Variants of a minibinder against a bacterial DUF4256 domain-containing protein

The surface that this binder covers on the bacterial DUF4256 domain-containing protein is made mostly of loops. It includes the start of the chain, several lysines and arginines, a phenylalanine and a pair of tyrosines. All structures and verdicts on binding here come from computation, not measurement.

Target sequence: MTKNELILPSKDELLETLEKRFKKFPQRHQNLQWEEILLLIEDKPESINSLAYLEASGGEPDVTEINKQIVFIDFSKESPKGRRSLCYDKNARINRKKFPPTSSVCEVCEQWQIELLTEDDYHSLQEIQPVDLKTSSWLFTPDNIRQLGGAIFGDRRYDTTFIYHNGADSYYASRGFRAKLILK

Starting binder, 89 residues: RKLTVEQAARLLYEEEAPPDYAVYVYKKAGLPISPEIREEVKRRLGITDEEVDDFEPSDLTEEDKEDLRLYMRDELGQTDEEYEELLNQ

Computed backbone of the complex, before any changes:
């Protein structure tokens, strides 16, 4: 039996879904109008493929402003189901002695032209909406940690955001990653 | 609802959990791995029948075991007691 293949929405289906979500959660994007977002998407037509992946993999992407950038970011309550059981990057994957995963977070991010959340991005997201109450999400790992073999992830427990560490080669059913797509 | 070993392993595979979790559940329960699950594990991991047969429950770390237990509880609706019964057939 082959793995269930990811089915991407059409452009029209995607934009309809994103617009409905945008309007359902106005608190995420104060002072922004969907018409403005649509223009930004039209200026970056390659972003449609990235957004289709974020949606199809369970991220429930929506718009907010983080660090003076307008971004789509994954707002799913838990780490996206289609992005779990991945280790951090290619080197961790190929150097794993037993049971390497078929891909990694950084490889997926490169494939779909999306950016892994930094620790600061993650804190900003958690201030807007509590996420990762049962799961956890890999975060962009600074070189000084990665060079020592590690990677970082976050979750929310006791209504508090925590940042943790693990070996970059680890992967778990309850850990995925969140991504952002910078529009402006 | 209480799951059988085969049902749990199939759900773990269908939910794209780490492929060794399904192998662990069969091995811990003392049951032969179904041909379908064996072939899918071999395909995803690029490993041989010998490598599947050589898997031991201790190949999962304590962190792996905890991740699996929580997944069984939170995603597959199995209480800790139901999960223990599954593994102790």
């Amino acid at each position: 039996m082959t793995k269930n293949e990811l089915i991407l929405p059409s452009k029209d289906e995607l934009l309809e879904t994103l617009e409905k979500r945008f309007k359902k959660f106005p608190q995420r994007h104060q002072n922004l109008q969907w018409e403005e977002i649509l223009l930004l998407i039209e200026d970056k037509p390659e972003s449609i493929n990235s957004l289709a992946y974020l949606e199809a993999s369970g991220g429930e992407p929506d718009v907010t402003e983080i660090n003076k950038q307008i971004v789509f970011i994954d707002f799913s309550k838990e780490s996206p189901k289609g992005r779990r059981s991945l280790c951090y990057d290619k080197n961790a994957r190929i150097n794993r002695k037993k049971f390497p995963p078929t891909s990694s977070v950084c490889e997926v991010c490169e494939q779909w032209q999306i950016e892994l959340l930094t620790e600061d991005d993650y804190h900003s997201l958690q201030e807007i909406q509590p996420v990762d109450l049962k799961t956890s999400s890999w975060l962009f790992t600074p070189d000084n940690i990665r060079q020592l073999g590690g990677a970082i992830f976050g979750d929310r427990r006791y209504d508090t955001t925590f940042i943790y560490h693990n070996g970059a080669d680890s992967y778990y059913a309850s850990r995925g990653f969140r991504a952002k797509l910078i529009l402006k | 609802r209480k799951l059988t070993v085969e049902q749990a392993a199939r759900l773990l595979y269908e939910e794209e959990a780490p492929p060794d979790y399904a192998v662990y559940v069969y091995k811990k329960a003392g049951l032969p791995i179904s041909p379908e699950i064996r072939e899918e594990v071999k395909r995803r991991l690029g490993i041989t029948d010998e490598e599947v047969d050589d898997f031991e429950p201790s190949d999962l770390t304590e962190e792996d075991k905890e991740d699996l237990r929580l997944y069984m509880r939170d995603e597959l609706g199995q209480t800790d007691e139901e999960y223990e019964e599954l593994l102790n057939q």

At the start, binder Pro18 rests against target Ser85, Tyr171, Tyr172 and Ala173, and the binder's fifth helix runs past the Tyr172 loop. Binder Asp20, Leu45, Ile47 and Phe55 surround target Phe99. Each mutant of the binder is made from and compared with the reference, the best design so far.

Mutant E40R/D59L changes Glu40 in helix 3, which lies against target Met1 and hydrogen-bonds to its backbone, and loop residue Asp59, which forms a salt bridge with target Lys98. The pair is predicted to be harmful. No reliable bound arrangement emerges, possibly because removing two acids and adding a base suits this positively charged surface poorly.

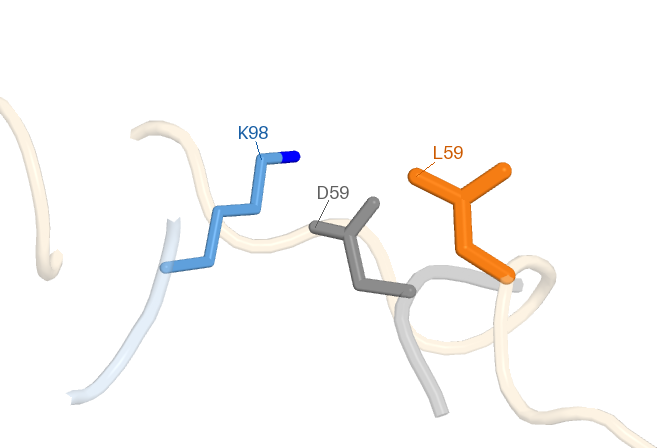
D59L is overlaid on the reference pose near target Lys98, with the old side chain gray, the new one orange and the target blue. Each close-up shows one of several predicted models, with close polar atoms joined by dashes; some don't hold up in repeat predictions, and the text doesn't count them.

In E36V/D64L/D67T, Glu36 only grazes target Met1, and Asp64 the two target tyrosines. Asp67, in helix 5, sits against target Tyr172 and Ala173 and hydrogen-bonds to the backbone of Ala173 and Ser174 and to the serine's side chain. The prediction is that these changes are harmful. The binder's placement becomes uncertain, and loss of the Asp67 bonds is one plausible cause.

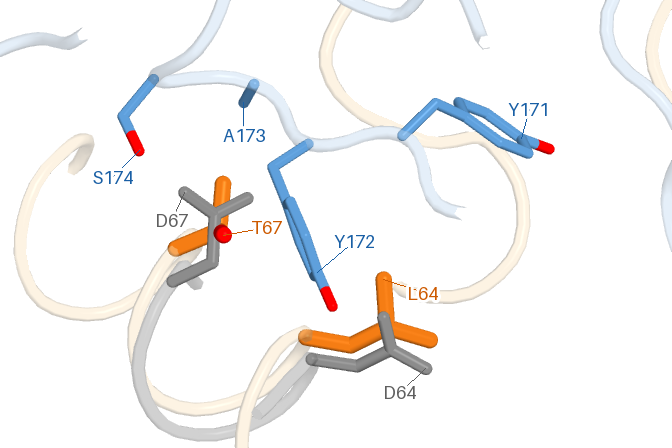
D67T and D64L are overlaid on the reference pose beside target Tyr171 through Ser174.

E15I/E16G alters the end of helix 1, where Glu15 brushes target Lys81, and the following loop, where Glu16 touches target Lys3 and bonds through its backbone to target Ser85. This mutant is predicted to be harmful. Without a dependable model of the complex, one can only suggest that glycine loosens the loop leading to binder Pro18.

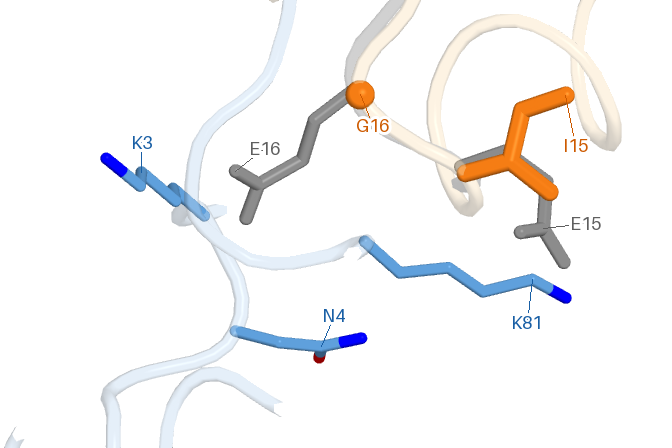
E16G and E15I are overlaid on the reference pose near target Lys3, Asn4 and Lys81.

D67W replaces only the aspartate bonded to target Ala173 and Ser174. Tryptophan is predicted to be harmful here. The binder finds no convincing position, probably because the bulky ring cannot accept the hydrogen bonds that the carboxylate does.

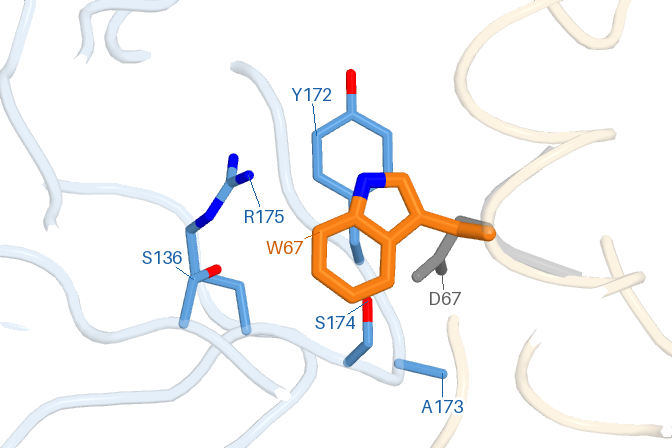
D67W is overlaid on the reference pose among target Ser136 and Tyr172 through Arg175.

P18D/R43K/D67F changes Asp67 together with Pro18, which nestles against the target tyrosines, and Arg43, which skims target Met1 from helix 3. The combination is predicted to be harmful, and its placement is unreliable. Putting charge into a largely nonpolar contact and a ring into a polar one could each contribute.

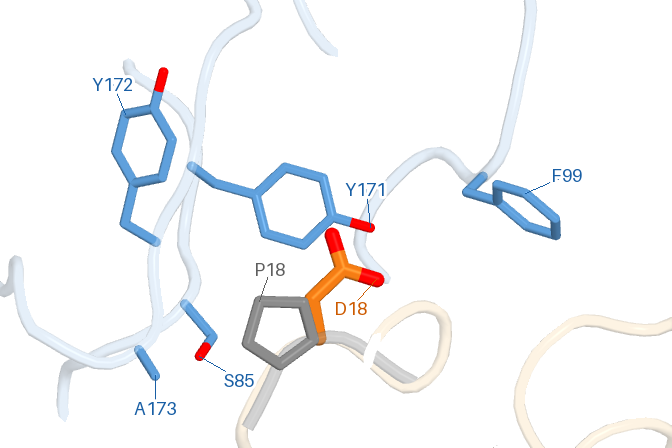
P18D is overlaid on the reference pose with target Ser85, Phe99 and Tyr171 through Ala173.

D59Q swaps the acid paired with target Lys98 for a neutral amide. It is predicted to be harmless, ranking about level, and the starting design remains the reference. Gln59 makes no lasting contact, so the salt bridge appears dispensable, as exposed ion pairs often are.

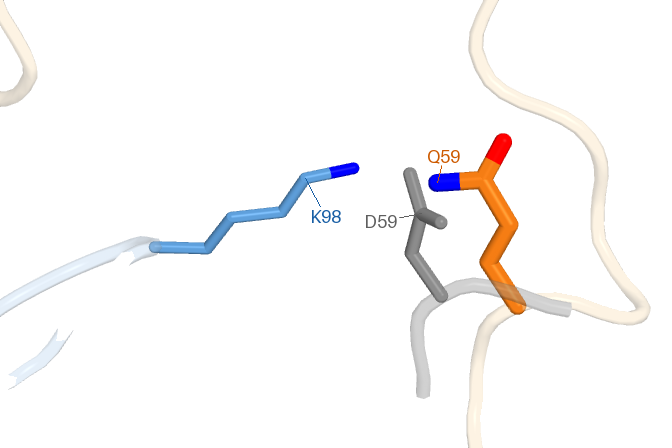
D59Q is shown beside target Lys98.

E16N/D20S/R44E involves Glu16, next to target Lys3 and Ser85; Asp20, on target Phe99 from helix 2; and Arg44, just within reach of target Thr102 from helix 3. The set is predicted to be very helpful and becomes the reference. Asn16 keeps the backbone bond, Ser20 stays against the ring, and Glu44 forms a salt bridge with target Lys3. Binder Tyr13 and Glu36 also gain contact with target Lys3 and Met1, respectively. The new ion pair and the removal of charge beside the ring may both help, but their effects cannot be separated.

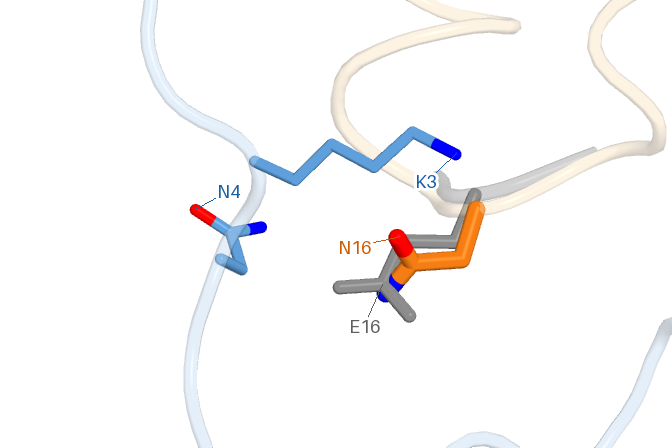
E16N is shown with target Lys3 and Asn4.

E15F/Y21R replaces Glu15, now salt-bridged to target Lys81, and Tyr21, which leans on target Ala173 from helix 2. Together they are predicted to be very harmful. No trustworthy complex results, perhaps because an ion pair is lost while positive charge is added.

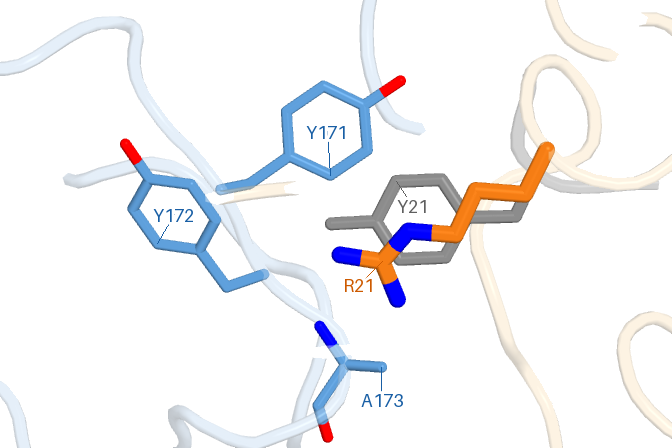
Y21R is overlaid on the reference pose near target Tyr171, Tyr172 and Ala173.

R10I/N16L/D67L puts aliphatic side chains at Arg10, which touches target Met1, at Asn16, which bonds to target Ser85, and at Asp67, on the target's Ala173 loop. The predicted effect is strongly harmful. The binder has no clear placement, and leucine's inability to replace the Asp67 hydrogen bonds is a likely contributor.

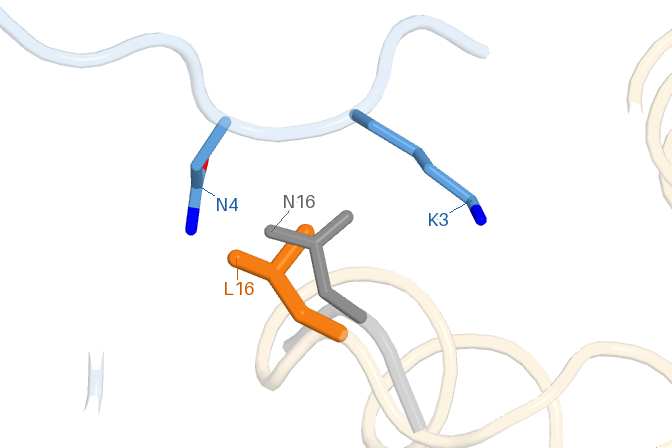
N16L is overlaid on the reference pose beside target Lys3 and Asn4.

D64E lengthens a helix 5 acid that scarcely reaches target Tyr171 and Tyr172. This change is predicted to be helpful and is carried forward. Glu64 forms a salt bridge with target Arg96 and lies against Tyr172, presumably thanks to its extra methylene. Elsewhere, binder Glu14 and Glu15 gain hydrogen bonds to target Asn4, while binder Asp59 loses its packing against target Lys98.

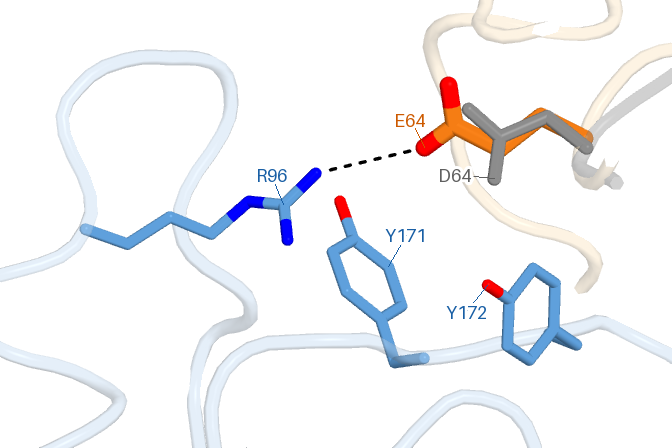
D64E is shown with target Arg96, Tyr171 and Tyr172.

Y13E/E14D/E40R affects residues facing the start of the target chain. Binder Tyr13 contacts Met1 and Lys3 there, binder Glu14 contacts Met1 and bonds through its backbone to Asn4, and binder Glu40 now only grazes Met1. This mutant is predicted to be very harmful. None of the new residues holds a steady contact, and binder Arg10, Glu15 and Asn16 lose interactions too, suggesting that the target segment comes loose.

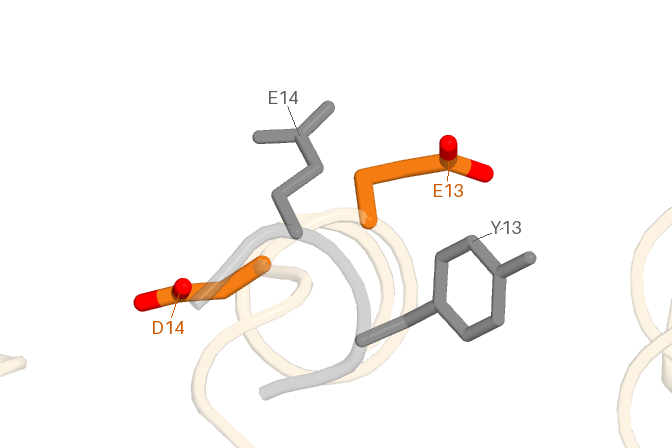
E14D and Y13E are shown with the old binder overlaid on the new pose and no target residue close enough to draw.

Y13I/Y71T exchanges two tyrosines, one against target Met1 and Lys3, the other against target Ala173 from helix 5. Predicted to be helpful, the pair joins the reference. Ile13 only brushes Met1, and Thr71 keeps the Ala173 contact. Binder Asn16, Val23 and Asp59 gain packing against target Lys3, Phe99 and Lys98, respectively, while the bonds to target Asn4 disappear. Smaller side chains may let the binder settle differently, though the contacts do not clearly explain the gain.

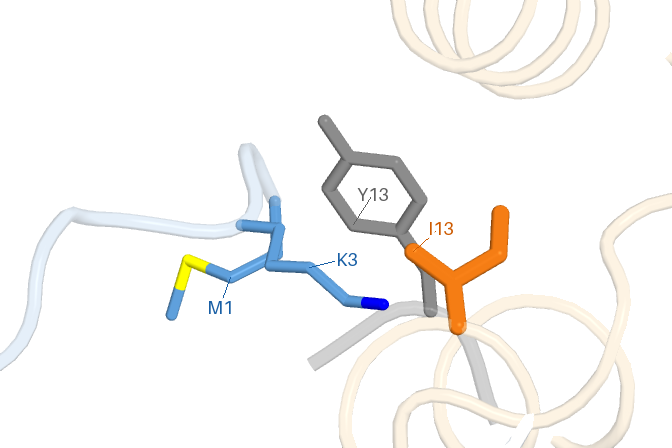
Y13I is shown with target Met1 and Lys3.

N16D/D67N makes an acid of the amide beside target Lys3 and Ser85, and an amide of the acid bonded to target Ala173 and Ser174. The exchange is predicted to be highly harmful. Asp16 retains its predecessor's contacts, whereas Asn67 keeps some but loses the packing against Ala173 and the bond to the Ser174 backbone. That points toward position 67, where an acceptor oxygen becomes a donor, although position 16 cannot be excluded.

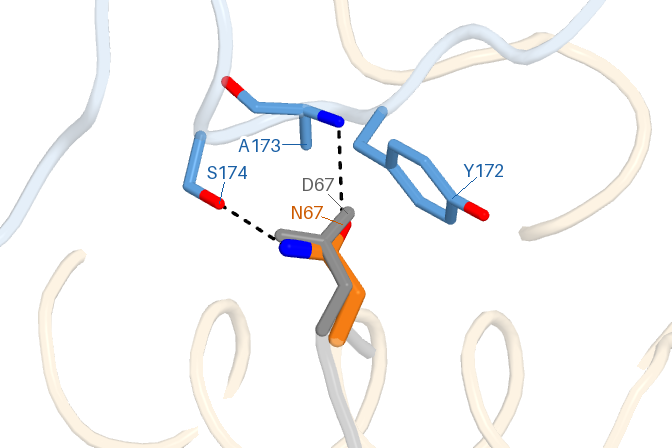
D67N is shown with target Tyr172, Ala173 and Ser174.

E44Q neutralizes Glu44, which in this reference makes only glancing contact with target Lys3 and Thr102. The change is predicted to be harmless but brings no gain and is not kept. Gln44 rests against Lys3, and binder Ile37 meets target Met1, so a charge at position 44 seems unnecessary here.

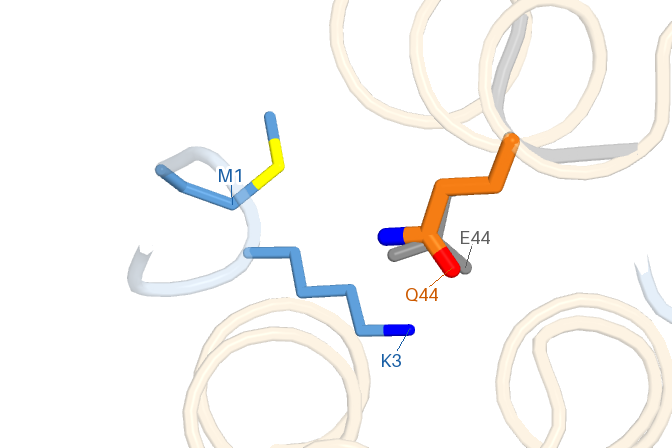
E44Q is shown with target Met1 and Lys3.

D67T, on its own, places threonine at the position bonded to target Ala173 and Ser174. It is predicted to be very harmful, leaving no credible bound arrangement. A hydroxyl on a short, branched side chain probably cannot stand in for two carboxylate oxygens.

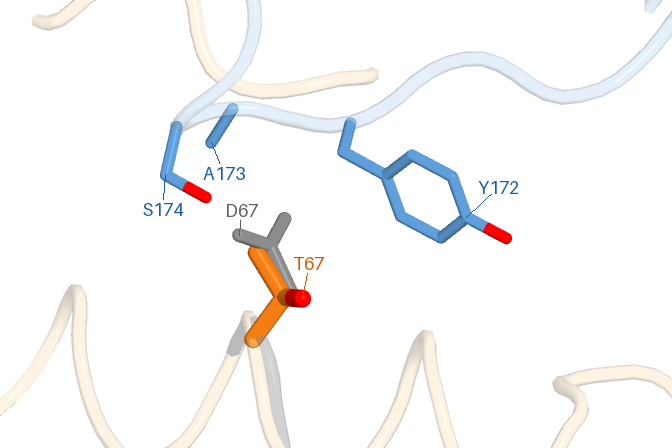
D67T is overlaid on the reference pose beside target Tyr172, Ala173 and Ser174.

Y21L/D59N/E63R changes Tyr21, now lightly touching target Tyr171 through Ala173; Asp59, paired with target Lys98; and Glu63 in helix 5, hydrogen-bonded to target Asn166 and Tyr172. These changes are predicted to be strongly harmful. Leu21 and Asn59 have no stable contacts, and Arg63 still lies against Tyr172 but makes neither bond. Since D59Q is tolerated, the charge reversal is a likelier cause than D59N, though Y21L may contribute.

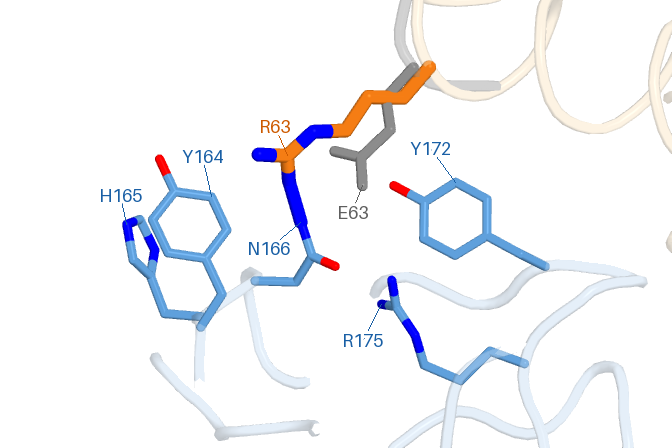
E63R is shown with target Tyr164, His165, Asn166, Tyr172 and Arg175.

The best design overall carries Y13I/E16N/D20S/R44E/D64E/Y71T. It ranks far above the start, and its interface is predicted with confidence.

Final sequence: RKLTVEQAARLLIEENAPPSYAVYVYKKAGLPISPEIREEVKRELGITDEEVDDFEPSDLTEEEKEDLRLTMRDELGQTDEEYEELLNQ

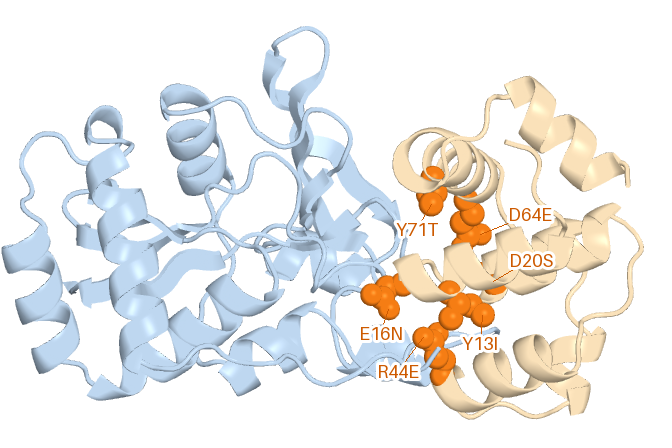
The final complex has the target in pale blue and the binder in pale orange, with side chains that differ from the start as orange spheres.

The predictions favor a binder that presents an acidic helix 5 to this target: aspartate at 67 for target Ala173 and Ser174, glutamate at 63 for target Asn166 and Tyr172, and glutamate at 64 to reach target Arg96. The best model also keeps Pro18 against the target tyrosines, Glu15 and Glu75 paired with target Lys81, and Ser20 and the nonpolar Val23, Leu45, Ile47 and Phe55 around target Phe99, though none of these is tested alone. Asn16, Ile13 and Thr71 are favored as parts of combinations, and binder positions 44 and 59 tolerate glutamine. The predictions argue most clearly against replacing Asp67. More tentatively, they disfavor adding arginine at 21, 40 or 63, or an acid at 13 or 18.